# A nanobody against a ferritin/DPS domain-containing protein

The nanobody covered a mostly helical surface of its target, a ferritin/DPS protein domain-containing protein, where exposed hydrophobic side chains lay among lysines and other polar groups. All structures were models, and every effect on binding was predicted from them rather than measured.

Target: MATEFKDEINSNKPAAIFALMLLHEVTNAHLLHWATNSFSKHEALGEFYDSLNDKADAYVEAYMGKYGQLKIDGYPEVYSLPNTDEVAHLEDFSNNVKKVRGMLPQDSELNNLVDEIADLIDGTLYKLRFLK

Starting nanobody: QVQLQESGGGLVQAGGSLRLSCAASGSIFVFDVMDWDRQAPGKQRELVATISEAGRPNYADSVKGRFTISRDNAKNTVYLQMNSLKPEDTAVYYCNAMQLEYGGPPKNYWGQGTQVTVSS

Folding the sequences together gives this model.
């Protein structure tokens, strides 16, 4: 018999790692924002990491409101240097969000907050791909 | 080093079935998520199906009801049963294993891909 899906939903590990993944990305996008010589990419990445920071806070607080305090047992000892191809970097981040969200609780209001993160990524990818 | 090996691809007529397998070697843990992605010529890579360590599957709308993902944690192997295949399912299918860690972004390990071709 397959394991009950509630057991995954009740685990704090996926949500804690998701929170850390979002905060790691805020820093990576900030580093890319400093590294680019493109004004349009500079502006797009600046808006991105600011908005992502707010959305990470919104998700984590809503999660904790429903499921209790997250136990964050660690964080990166070293940041992974971002790929200087900003589009490829955000595409990788988008894929990780898509794969991790299936391990998070599926409450509609929490899924809506993850959808807002997905929308932010897509809008930023539009700006990075097409605006100069 | 973790290595992923896909098998089971090939040529099949529309309406037919194929079963893909992907075995992970070089790891002693069970991966948090295993999944299948596909890429058709001239298109971006598309997530097809995921399955968590506990066996919770998720599917792209385009394959729901036709494809079934499963995994055998003892063998570190993920499967994709593809039924009612259509020509638009033609693509290179890639296996991925993902591990969540506190020490950084999730780690993703990709296979080399296996061609699936669905003829009319």
């Amino acid at each position: 018999m397959a394991t009950e899906f509630k057991d995954e939903i009740n685990s704090n590990k996926p949500a804690a790692i998701f929170a850390l993944m979002l905060l790691h990305e805020v820093t990576n996008a900030h580093l890319l924002h400093w590294a680019t010589n493109s004004f349009s990419k500079h502006e797009a990445l600046g808006e991105f990491y600011d908005s992502l920071n707010d959305k990470a806070d919104a998700y984590v607080e809503a999660y904790m409101g429903k499921y209790g305090q997250l136990k964050i047992d660690g964080y990166p000892e070293v940041y992974s240097l971002p790929n200087t191809d900003e589009v490829a970097h955000l595409e990788d981040f988008s894929n990780n969000v898509k794969k991790v969200r299936g391990m998070l609780p599926q409450d509609s209001e929490l899924n809506n907050l993850v959808d807002e993160i997905a929308d932010l990524i897509d809008g930023t990818l539009y700006k990075l791909r097409f605006l100069k | 080093q973790v290595q992923l090996q896909e098998s089971g691809g090939g040529l099949v007529q529309a309406g037919g079935s194929l079963r893909l397998s992907c075995a992970a070697s070089g790891s002693i843990f069970v991966f948090d998520v295993m999944d299948w992605d596909r890429q058709a010529p001239g298109k971006q890579r598309e997530l097809v199906a995921t399955i968590s360590e506990a066996g919770r599957p998720n599917y792209a709308d385009s394959v729901k009801g036709r494809f079934t993902i499963s995994r055998d944690n003892a063998k570190n192997t993920v499967y994709l049963q593809m039924n009612s295949l259509k020509p638009e399912d033609t693509a290179v299918y890639y296996c991925n294993a993902m591990q969540l860690e506190y020490g950084g972004p999730p780690k993703n390990y990709w296979g080399q891909g296996t061609q699936v071709t669905v003829s009319s």

Numbering runs sequentially along each chain, not by an antibody scheme. Each mutant was made from the running best and compared with it.

## Around target Glu8 and Met103

Ala54Tyr, in CDR2, left computed binding about the same and was not kept. The alanine had rested against target Glu8, and the tyrosine also reached target Glu4. Extra contact with this acidic, probably exposed edge seemed to add little.

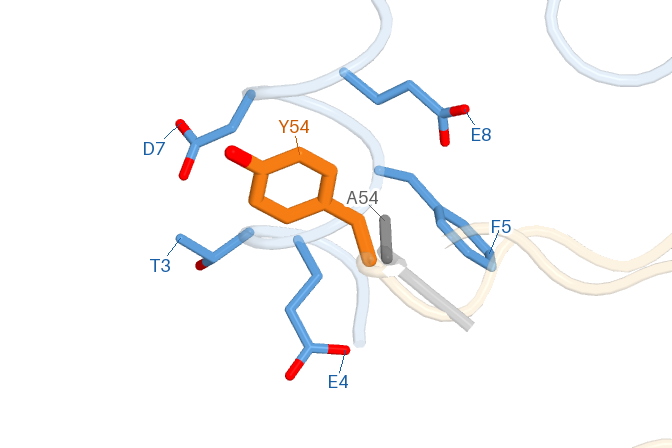
Ala54Tyr near target Glu4 and Glu8, with the old side chain gray, the new one orange and target residues blue. These views use one predicted model apiece and draw its polar contacts as dashes; the text follows the consensus of the predictions, so the two can differ.

Leu100Val, in CDR3, made no real difference in silico, so the leucine stayed. It had touched target Pro14, Ile17 and Met103, whereas the shorter valine kept only Ile17. A new hydrogen bond from binder Arg56 to the backbone of target Leu104 may have offset the lost packing.

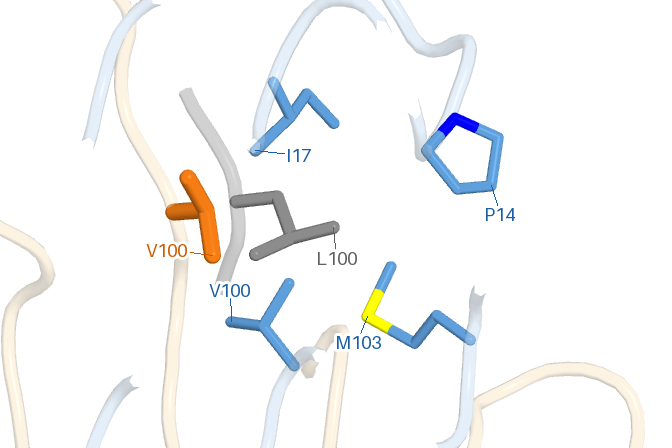
Leu100Val with target Pro14, Ile17, Val100 and Met103.

Ser52Thr, in CDR2, gave a better predicted binder and became the running best. The serine had hydrogen-bonded to target Glu8; the threonine packed against target Gly102 and Met103. Its extra methyl group probably filled a small space without sacrificing the hydroxyl. Binder Val33 and Asn108 also gained contacts with target Lys99.

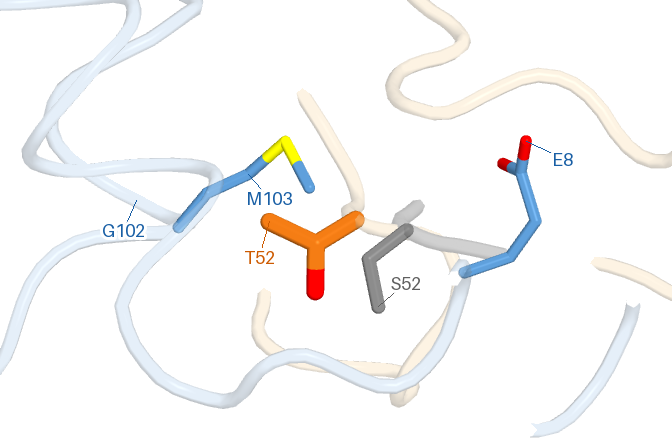
Ser52Thr with target Glu8, Gly102 and Met103.

## Around target Lys99 and His24

With Met98Trp, in CDR3, computed binding fell steeply, and the mutant was dropped. The methionine had lain against target Lys99 and Val100, but with tryptophan the nanobody could not be placed reliably. A rigid indole was probably too bulky for a space that suited a flexible chain.

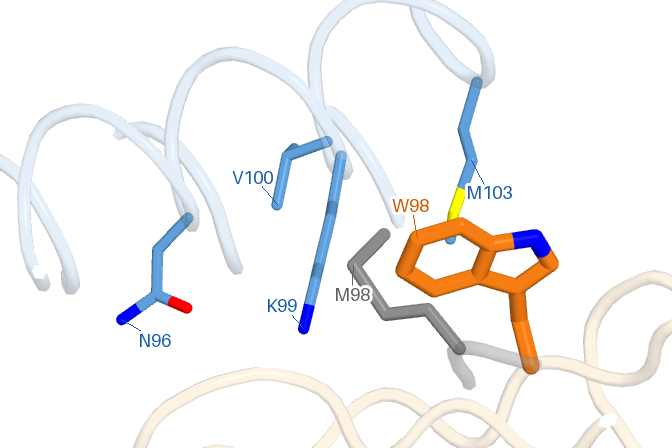
Met98Trp with target Asn96, Lys99, Val100 and Met103.

Pro105Gln, also in CDR3, was predicted to strengthen binding and was carried forward. In the running best, the proline had no consistent partner, and the glutamine only grazed target His24. Meanwhile, binder Gln44 lost its hydrogen bond to target Glu91, and binder Tyr102 came away from target Ile17. These contacts did not explain the gain.

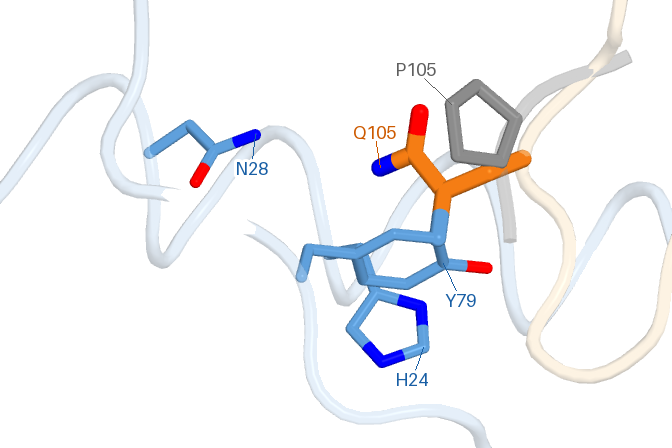
Pro105Gln with target His24, Asn28 and Tyr79.

Asp35Leu, in CDR1, produced a far poorer predicted binder and was discarded. The aspartate had packed against target Lys99 and formed a salt bridge with it; the mutant had no dependable modelled position. Leucine is similar in size but uncharged, so it likely left the lysine's charge without a key partner.

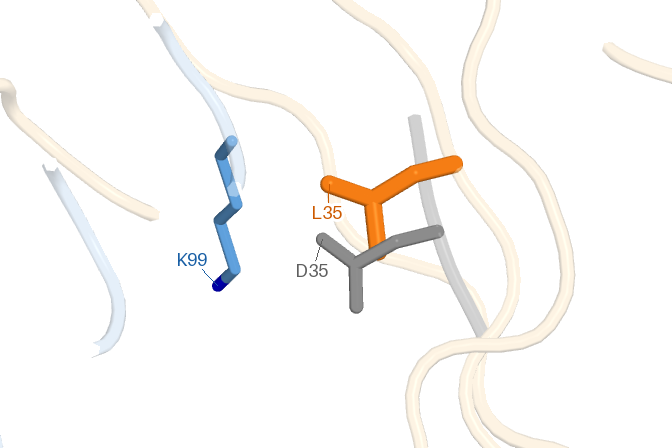
Asp35Leu with target Lys99.

Pro106Leu, in CDR3, underperformed in silico and was set aside. The proline had sat against target Met21 and Asn96. Leucine exchanged Met21 for target Val100, and the nanobody shifted. Binder Met98 lost its own contact with that valine, and binder Asn108 its hydrogen bond to target Asn96, suggesting that the larger residue had disturbed its neighbours.

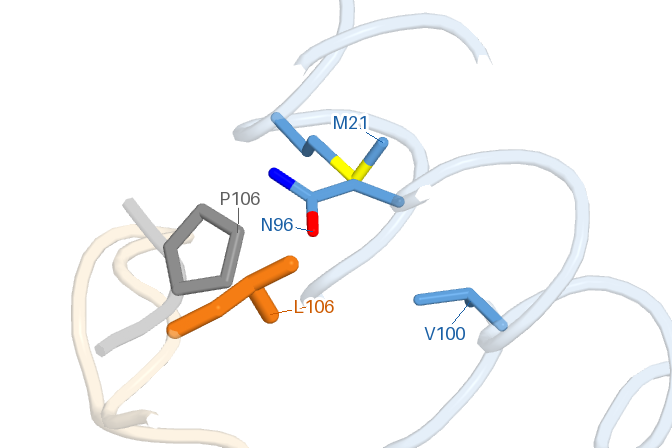
Pro106Leu with target Met21, Asn96 and Val100.

## The tip and base of CDR3

Computed binding went up with Tyr102Trp, which became the new running best. By this stage the tyrosine had no persistent hold on the target. Tryptophan spread across the target's helical Lys13, Ala16, Ile17 and Leu20 and its loop residues Ile72, Asp73 and Gly74. The broader ring probably bridged helix and loop, burying hydrophobic surface. The hydrogen bond from binder Gln44 to target Glu91 also returned.

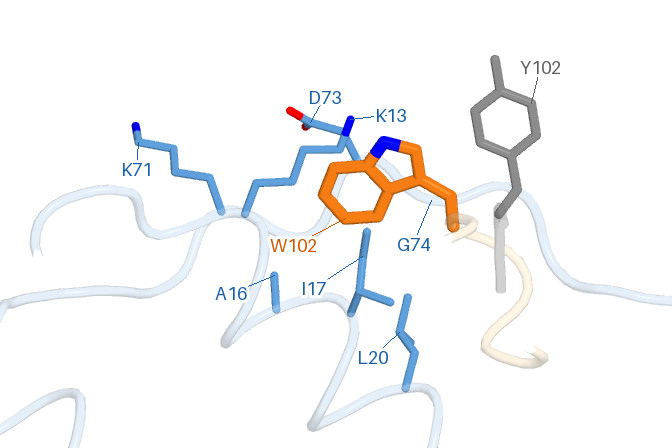
Tyr102Trp with target Lys13, Ala16, Ile17, Leu20, Asp73 and Gly74.

Pro106Met was predicted to bind worse, so the proline remained. Methionine preserved the contacts with target Met21 and Asn96 and added target Val100, but binder Met98 and Leu100 both lost touch with that valine. Like leucine here, it appeared to gain a contact at its neighbours' expense. Both edits may also have loosened a loop that proline held in shape.

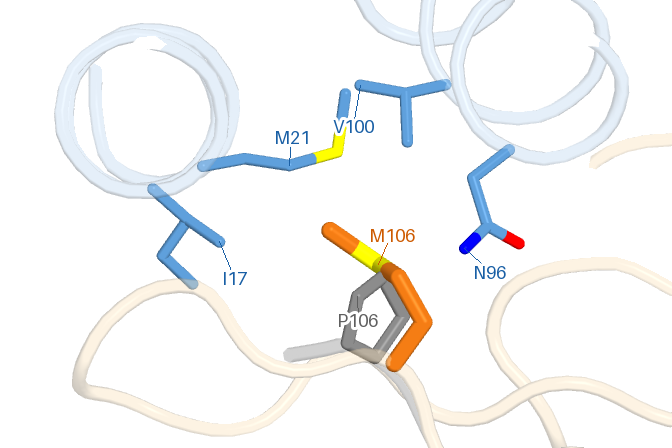
Pro106Met with target Ile17, Met21, Asn96 and Val100.

Asn96Trp, at the base of the binder's CDR3, was predicted to weaken binding greatly and was rejected. The asparagine had hydrogen-bonded to target Lys99, whereas tryptophan merely leaned on it. Binder Asp37 gained a salt bridge to that lysine, but binder Val33, Gln44 and Leu47 each lost a contact. The ring probably crowded a site suited to a small polar group.

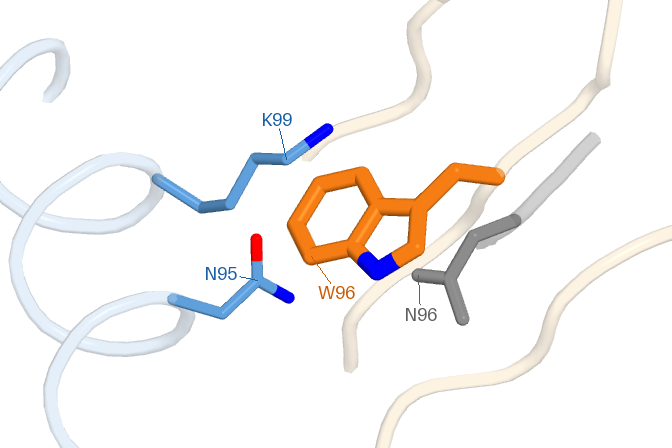
Binder edit Asn96Trp with target Asn95 and Lys99.

Leu100Arg was predicted to bind about as well as the running best and was not adopted. The leucine had contacted target Pro14, Ile17, Val100 and Met103. Arginine retained Ile17 and Met103, presumably through its aliphatic stem, while binder Trp102 lost target Lys13 and Asp73. The position apparently tolerated a charge on a flexible chain.

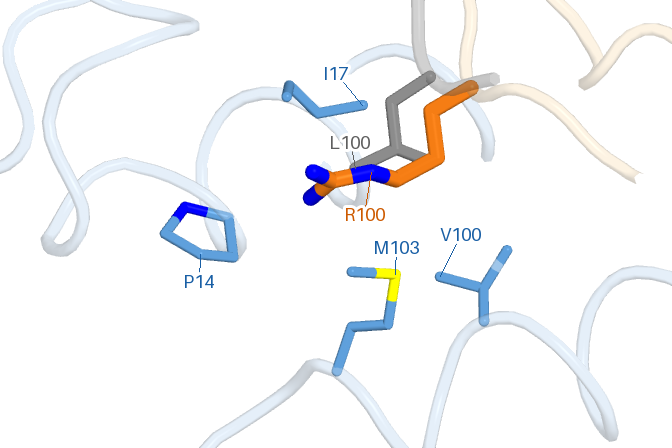
Leu100Arg with target Pro14, Ile17, Val100 and Met103.

## The CDR2 rim and the patch near target Val100

Asn58Asp, in CDR2, left predicted binding essentially unchanged and was not retained. The asparagine had only brushed target Gly102, and the aspartate made no lasting contact. The added charge seemed to have nothing to pair with.

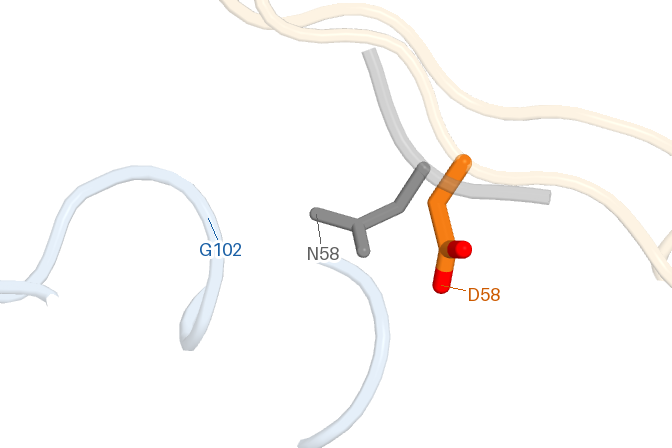
Asn58Asp with target Gly102.

Leu100Tyr underperformed by a wide margin in silico and went no further. Of the leucine's partners, tyrosine kept only target Ile17, reaching instead to target Tyr75 as the nanobody moved. Binder Asp32 gained a salt bridge to target Lys13, but binder Trp102 lost target Lys13, Ala16 and Ile17. Since valine and arginine had been tolerated, the rigid ring was the likely difficulty.

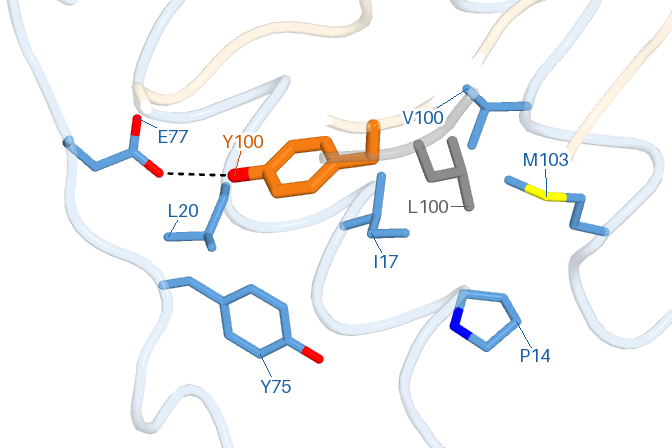
Leu100Tyr with target Pro14, Ile17, Tyr75, Val100 and Met103.

Met98Tyr sent computed binding sharply down, and the methionine was retained. Tyrosine kept the contacts with target Lys99 and Val100, and also packed against and hydrogen-bonded to target Asn96. However, binder Asn108 lost its bond to that asparagine, and binder Leu100 lost target Val100. Together with the tryptophan mutant, this suggested that an aromatic ring disrupted the packing here.

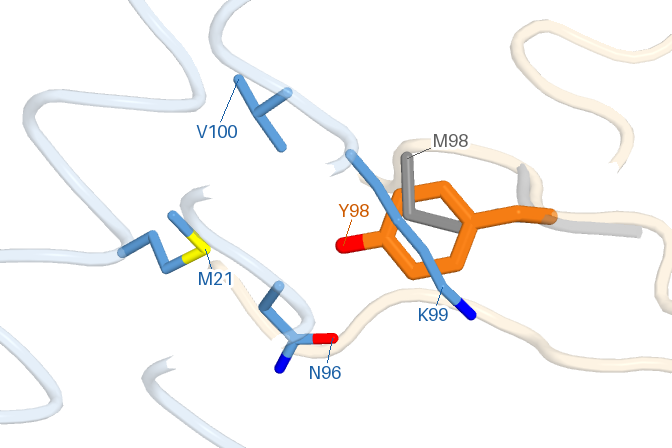
Met98Tyr with target Met21, Asn96, Lys99 and Val100.

Gly55Leu, in CDR2, neither raised nor lowered computed binding appreciably and was left out. The glycine had been marginally in touch with target Phe5, and the leucine found no stable partner, perhaps because it faced solvent.

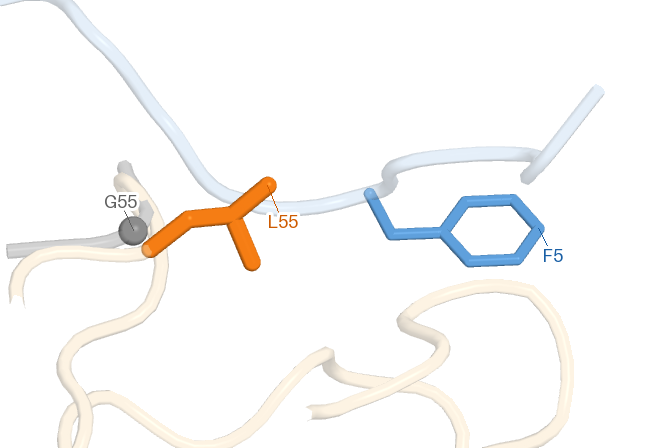
Gly55Leu with target Phe5.

## The assembled interface

The best design overall combined Ser52Thr, Pro105Gln and Tyr102Trp. It was a far better predicted binder than the starting nanobody, with a confidently modelled interface. In that model, binder Thr52 hydrogen-bonded to target Glu8 as well as packing, while binder Gln105 and the backbone of binder Gly103 hydrogen-bonded to target His24.

Final nanobody: QVQLQESGGGLVQAGGSLRLSCAASGSIFVFDVMDWDRQAPGKQRELVATITEAGRPNYADSVKGRFTISRDNAKNTVYLQMNSLKPEDTAVYYCNAMQLEWGGQPKNYWGQGTQVTVSS

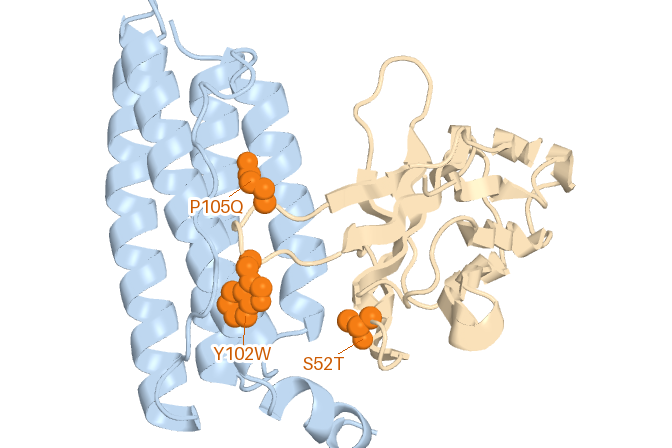
The final complex, with the target pale blue, the binder pale orange and side chains that differ from the start as orange spheres.

## What this target wants

The predictions favored an acidic and polar setting for target Lys99, supplied by binder Asp35, Asn96 and Asn108. Beside it, they favored flexible Met98 against target Val100 and compact Pro106 against target Met21 and Asn96. Binder position 102 suited a broad aromatic over target Ala16, Ile17 and Leu20, position 52 suited threonine against target Gly102 and Met103, and position 105 suited glutamine near target His24.

Binder position 100 accepted leucine, valine or arginine, and the edits tried at 54, 55 and 58 mattered little. The predictions argued against removing the charge at binder position 35, replacing Pro106 with larger hydrophobic residues, or placing aromatic rings at 96, 98 or 100. Added bulk was favored where it reached free target surface without displacing neighbouring contacts.